# Swapping side chains on a minibinder for a DUF2849 protein

The target was a DUF2849 domain-containing protein from unclassified Candidatus Tokpelaia, possibly one domain of it: MPLKILTANRLIDGRPVWYCADGGWSEEFSDAAVADTPHACTLFELAARQAIASNKVVDATLINVESHNGSFVALRLRERIRANGPTTHRCAENQNIYGEYRVSL

The starting design was an 87-residue minibinder: SNFMLKIDAIKIGKNGEIRRFIFDIEEKDAGEDPLRDVIKKALEILKKRGLIPDGADVMVKELSYNRALVVIRDPKGNEYYFEIVIR

The site on the target included a largely helical stretch from Arg76 to Thr87, the nearby Pro16, and an extended segment from Gly99 to Leu105. The binder's third strand paired with that segment through backbone hydrogen bonds, while its first helix lay against target Ile81, Tyr101, Val103 and Leu105. All structures and outcomes here were computed by a predictive model rather than measured, and real binding may differ.

Each mutant was made from, and compared with, the best design up to that point, called the working design.

## 1. Arg36→Lys

Arg36, in the binder's first helix, rested against target Tyr101. With lysine there, predicted affinity was about the same, and the swap was not kept. Lys36 still met the ring, suggesting that either long, positive side chain could supply this contact, although binder Glu62 lost its hydrogen bond to the same tyrosine.

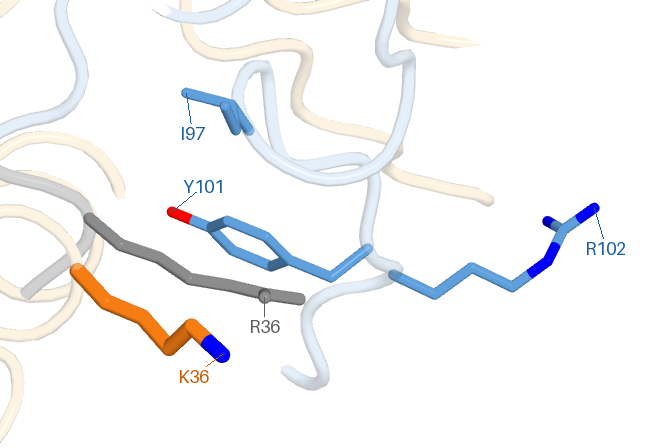
Arg36→Lys is shown with the old side chain in gray, the new one in orange, and target Ile97, Tyr101 and Arg102 in blue. Throughout, dashed lines are the polar contacts of just the one model drawn; the description keeps to bonds found in a majority of the models.

## 2. Leu43→Asp + Lys47→Thr

Further along that helix, Leu43 lay against target Val103 and Leu105, while Lys47 touched Leu105 and hydrogen-bonded to its backbone. The pair was computed to be highly unfavorable and was dropped. No reliable bound arrangement emerged. Placing a charged aspartate against two hydrophobic side chains was probably costly, though threonine's shorter reach may also have mattered.

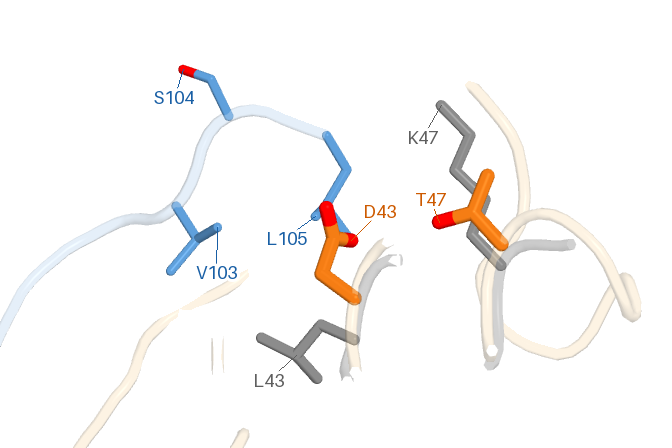
Leu43→Asp + Lys47→Thr is overlaid on the earlier design's pose, beside target Val103, Ser104 and Leu105.

## 3. Glu44→Asp + Met59→Gln

Glu44 in the binder's helix only grazed target Leu105, and Met59 in the third strand contacted target Tyr101 and Arg102. This mutant ranked about level with the working design, which stayed in place. Asp44 remained peripheral, and Gln59 kept only the Arg102 contact. Nearby packing shifted, with gains and losses that may have offset one another.

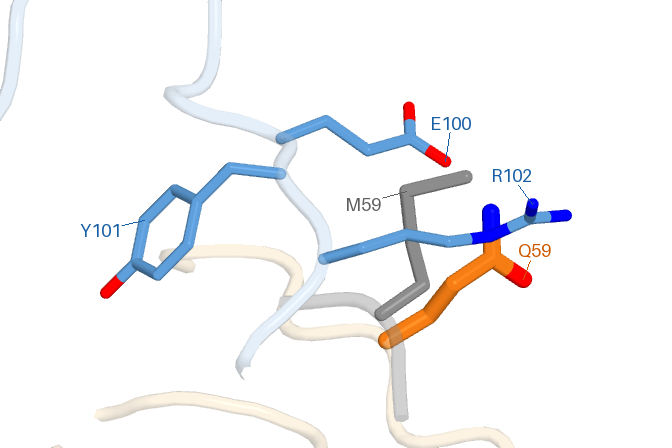
Met59→Gln appears alongside target Glu100, Tyr101 and Arg102.

## 4. Leu5→Ile + Lys61→Phe

Leu5, on the binder's first strand, sat against target Leu77 and Arg78, while Lys61 on the third skimmed target Gly99 and Glu100. Predicted affinity decreased, so neither swap was retained. The mutant's placement was too uncertain for contacts to explain the loss, which could have come from the altered branching at 5, the bulky ring at 61, or both.

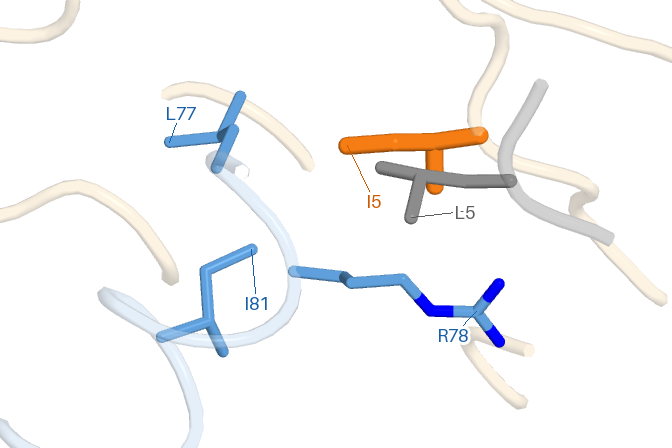
Leu5→Ile is seen with target Leu77, Arg78 and Ile81.

## 5. Tyr65→Trp

From a binder loop just after the third strand, Tyr65 touched target Pro16 and Arg82. The modelled interaction got much stronger, and this mutant became the working design. Trp65 kept both contacts and added target Arg78, Ile81 and Gly85. Its larger double ring probably covered the patch more fully, since a flat aromatic face suits proline, isoleucine and the long side chains of arginines.

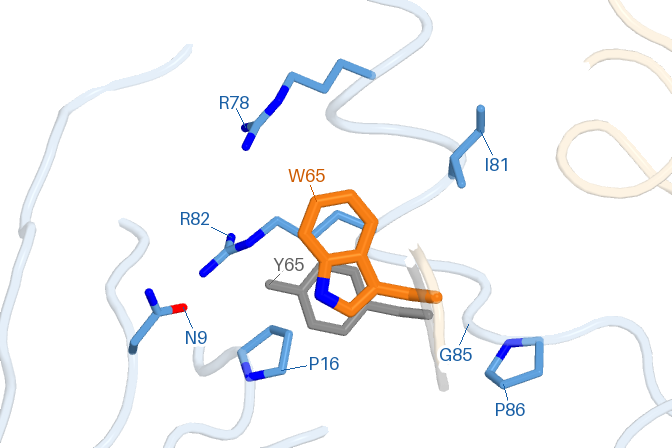
Tyr65→Trp is drawn among target residues including Pro16, Arg78, Ile81, Arg82 and Gly85.

## 6. Glu62→Pro

Glu62, on the binder's third strand, hydrogen-bonded to target Thr87 and Tyr101 and paired its backbone with target Gly99. The proline mutant ranked worse and was set aside. Pro62 touched target Pro86 and Tyr101 but made none of those bonds. Proline has neither a backbone NH nor a polar side chain, which likely explained the decline.

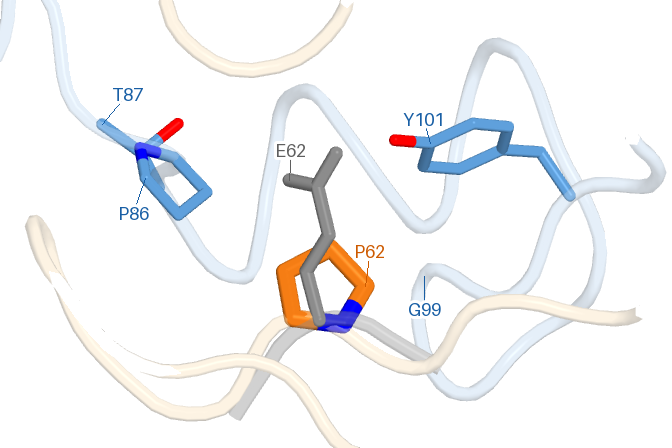
Glu62→Pro is pictured with target Pro86, Thr87, Gly99 and Tyr101.

## 7. Glu27→Asp + Val60→Leu

Glu27, in a binder loop, formed a salt bridge with target Arg76 and a hydrogen bond to the Leu77 backbone. Binder Val60 lay against target Tyr101 and paired with its backbone. Predicted affinity decreased sharply, and the mutant was discarded.

Those bonds survived, and Leu60 also reached target Val103. However, binder Lys40 lost Val103, and binder Trp65 lost target Ile81 and Gly85. A shorter acid or a bulkier strand residue may have shifted how the binder sat.

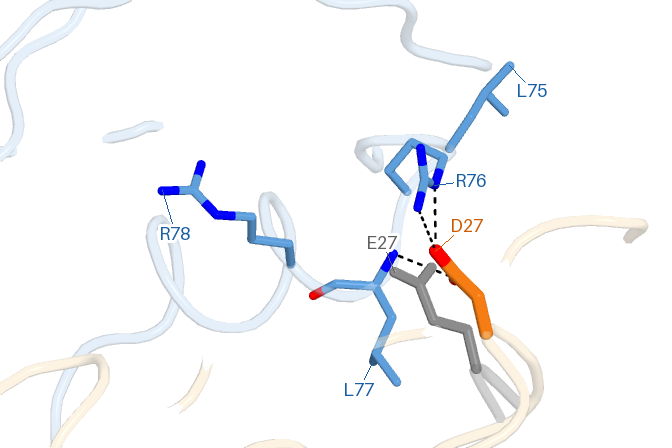
Glu27→Asp is shown next to target Leu75, Arg76, Leu77 and Arg78.

## 8. Leu35→Ile

Near the start of the binder's helix, Leu35 leaned on target Ile81. The swap was computed to be unfavorable and was not adopted. Ile35 kept that contact, and binder Lys61 gained a salt bridge with target Glu100, so the contacts did not explain the result. Isoleucine branches closer to the backbone and may have fitted the helix less well.

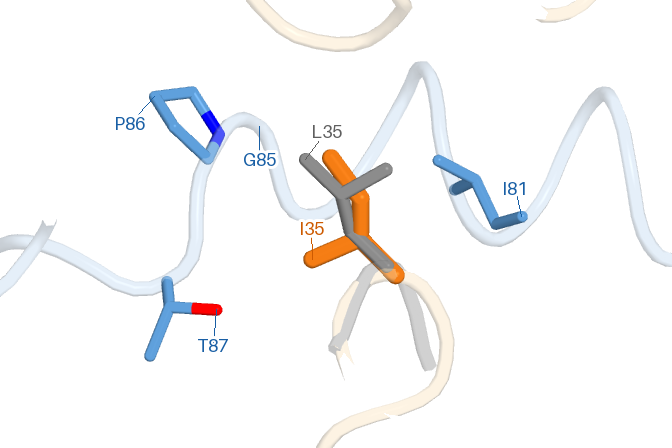
Leu35→Ile appears with target Ile81, Gly85, Pro86 and Thr87.

## 9. Lys28→Tyr

Binder loop residue Lys28 made only glancing contact with target Leu77 and Arg80. The modelled interaction was essentially unchanged, and lysine stayed. Tyr28 settled against Leu77, and binder Asp33 gained a hydrogen bond to target Thr87. Extra contact at this edge of the site apparently counted for little.

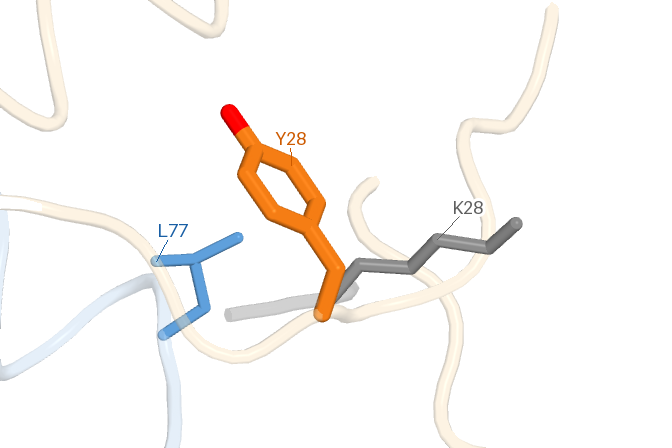
Lys28→Tyr is drawn beside target Leu77.

## 10. Arg36→Val + Leu63→Tyr

In the binder's helix, Arg36 contacted target Tyr101, whereas Leu63 on the third strand had no consistent partner on the target. Predicted affinity increased greatly, and both swaps joined Trp65 in the working design.

Val36 touched target Thr87 as well as Tyr101, while Tyr63 just brushed target Pro86. A compact nonpolar side chain may have fitted better against the threonine and tyrosine, but neither swap was tried alone, so the gain belonged to the pair.

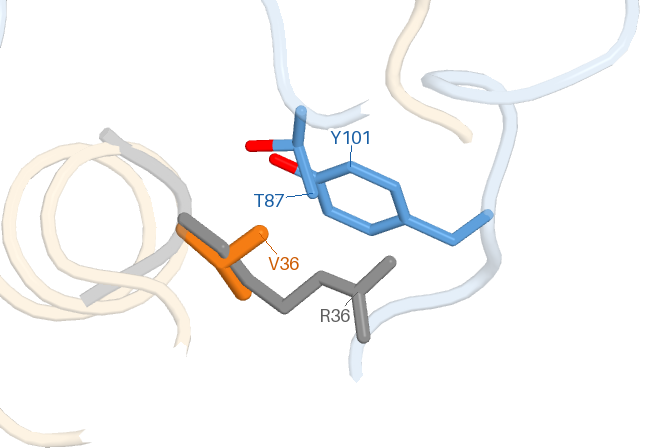
Arg36→Val is seen with target Thr87 and Tyr101.

## 11. Glu62→Asp + Ser64→Ile

Binder Glu62 held hydrogen bonds to target Thr87, Gly99 and Tyr101, and Ser64 on the same strand lightly touched target Pro86. The mutant ranked far worse and was rejected. Neither new residue kept a stable contact with the target, and binder Val36 and Trp65 lost some packing. Aspartate, one carbon shorter than glutamate, perhaps could not span the gap despite having the same charge, though Ile64 may have contributed.

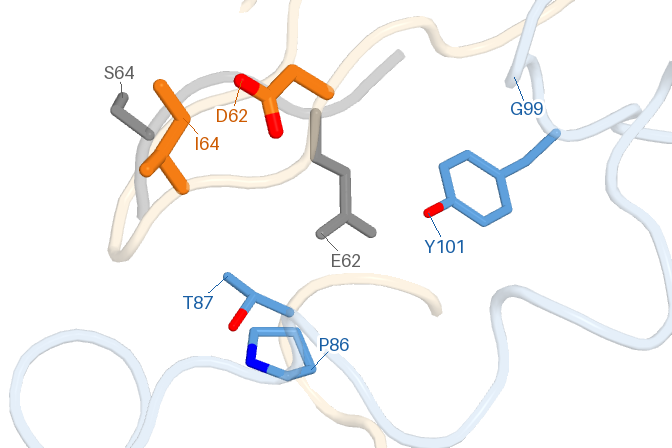
Glu62→Asp + Ser64→Ile is shown with target Pro86, Thr87, Gly99 and Tyr101.

## 12. Met59→Ala

On the binder's pairing strand, Met59 lay across target Tyr101 and Arg102. Predicted affinity held about steady, and the working design kept methionine. Ala59 scarcely reached either residue. Together with the earlier glutamine mutant, this suggested that the side chain at 59 contributed little despite its contacts.

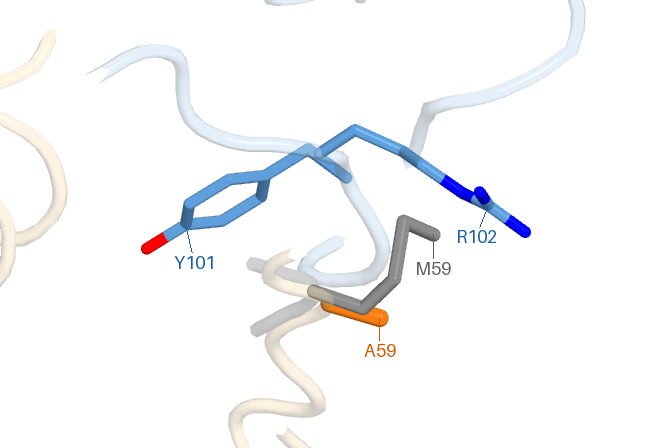
Met59→Ala is pictured beside target Tyr101 and Arg102.

## 13. Ile39→Val

Ile39, in the binder's helix, was only marginally in touch with target Tyr101. The valine mutant ranked about the same and was not carried forward. Val39 was just as marginal, so the missing methyl group had probably done little at the interface.

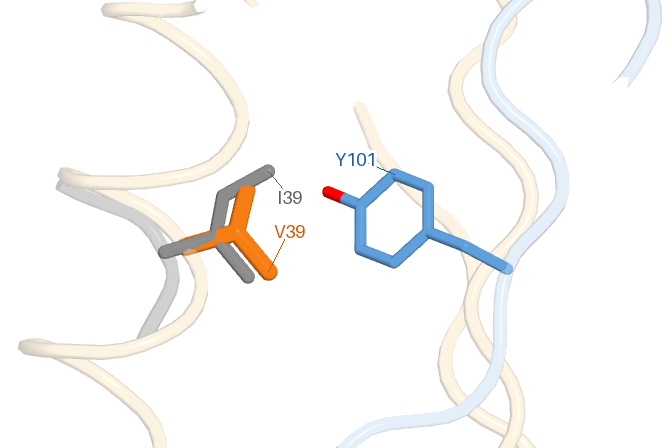
Ile39→Val appears near target Tyr101.

## 14. Phe3→Val + Ile39→Trp

Phe3, in a loop near the binder's N-terminus, rested on target Arg76, and binder Ile39 grazed target Tyr101. The modelled interaction got much weaker, and both swaps were dropped. Val3 still met Arg76, Trp39 still only grazed Tyr101, and new contacts appeared elsewhere, leaving no clear explanation. Losing an aromatic face against arginine or crowding the helix with tryptophan were both possible causes.

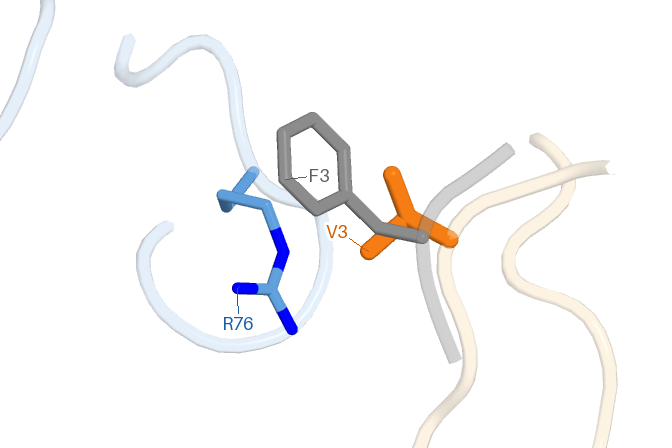
Phe3→Val is drawn with target Arg76.

## 15. Val36→Arg + Trp65→Tyr

These swaps restored two starting residues while leaving Tyr63 in place. Binder Val36 had touched target Thr87 and Tyr101, and Trp65 had covered the target patch around Pro16 and Ile81. The combination was computed to be strongly unfavorable and was not kept.

Arg36 lost Thr87. Tyr65 gained a hydrogen bond to target Asn9 but gave up Arg78, Ile81 and Gly85. This fitted the idea that broad packing at 65 mattered, although the share due to position 36 remained unresolved.

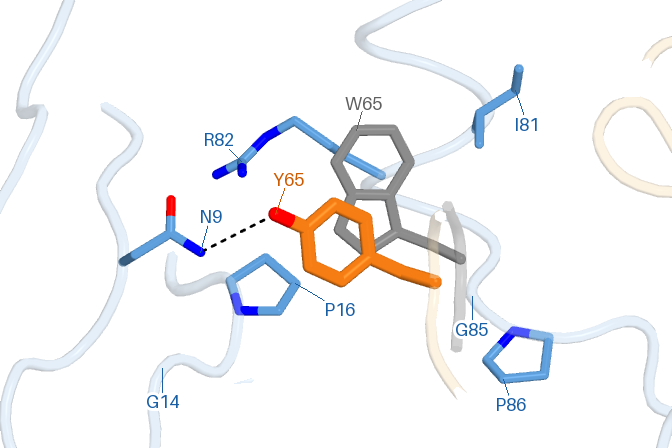
Trp65→Tyr is shown among target residues including Asn9, Pro16, Ile81 and Arg82.

## 16. Leu35→Arg + Ser64→Thr

Binder Leu35 made a hydrophobic contact with target Ile81, while Ser64 skimmed target Pro86. Predicted affinity decreased steeply, leaving the working design unchanged. Arg35 hydrogen-bonded to the backbone of target Ile81 and Gly85 but came close to target Arg90, and Thr64 had no lasting contact. Binder Glu62 also lost its pairing with target Gly99. Repulsion between the arginines may have outweighed the new bonds, though an effect of Thr64 could not be excluded.

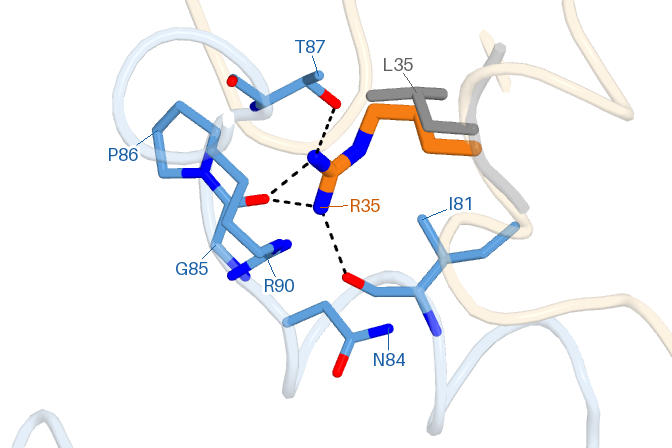
Leu35→Arg is seen with target residues including Ile81, Gly85 and Arg90.

## 17. Trp65→Lys

The ring of binder Trp65 spanned target Pro16, Arg78, Ile81, Arg82 and Gly85. The lysine mutant ranked far worse and was discarded. It could not be placed on the target with confidence. A thin, positive chain would probably have lost the broad packing and been repelled by the two arginines.

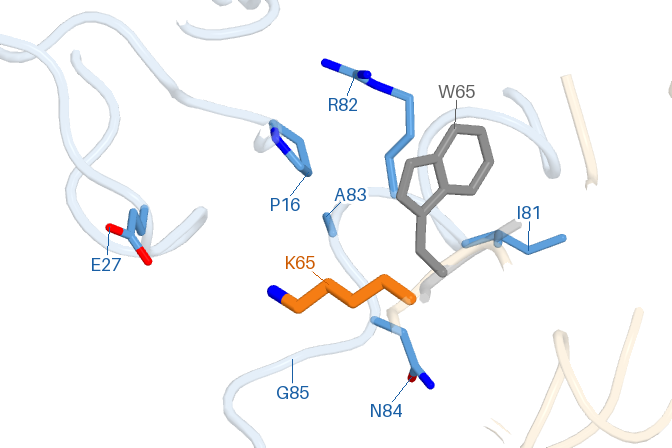
Trp65→Lys appears among target residues including Pro16, Ile81, Arg82 and Gly85.

## The final design and what the target favored

The best design overall was mutant 10, carrying Arg36→Val + Leu63→Tyr + Tyr65→Trp. It ranked far better than the start, and its interface was predicted with confidence.

Its sequence was: SNFMLKIDAIKIGKNGEIRRFIFDIEEKDAGEDPLVDVIKKALEILKKRGLIPDGADVMVKEYSWNRALVVIRDPKGNEYYFEIVIR

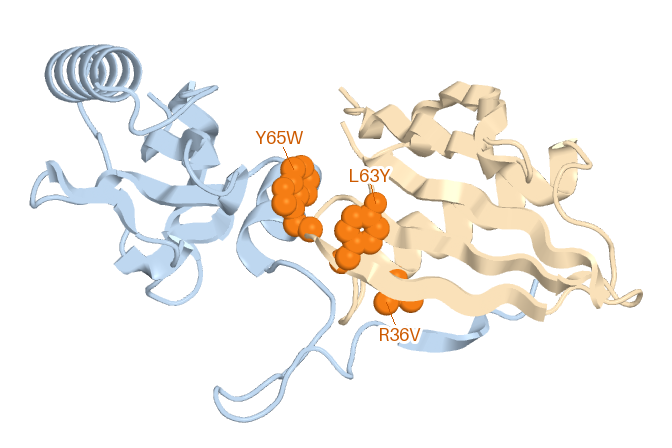
The whole final complex is shown with the target in pale blue, the binder in pale orange, and the side chains that differ from the start as orange spheres.

The predictions most clearly favored a large aromatic side chain at binder position 65, where tryptophan covered target Pro16 and the helical face around Ile81. They also favored glutamate at 62, linking target Thr87 and Tyr101, on a strand whose residues 58, 60 and 62 paired with the target backbone.

Along the binder's helix, the preferred design offered nonpolar side chains: Leu35 for target Ile81, Leu43 for target Val103 and Leu105, and Val36 for target Thr87 and Tyr101, the last favored in combination with binder Tyr63. Binder Glu27 and Asp57 supplied salt bridges to target Arg76 and Arg102, though neither was tested alone. Smaller side chains at binder positions 39 and 59, or tyrosine at 28, made little computed difference.

The predictions argued against lysine at 65, proline at 62 and isoleucine at 35. Evidence from paired swaps only also cautioned against charge at 35 or 43, shorter acids at 27 or 62, and added bulk at 39, 60 or 64.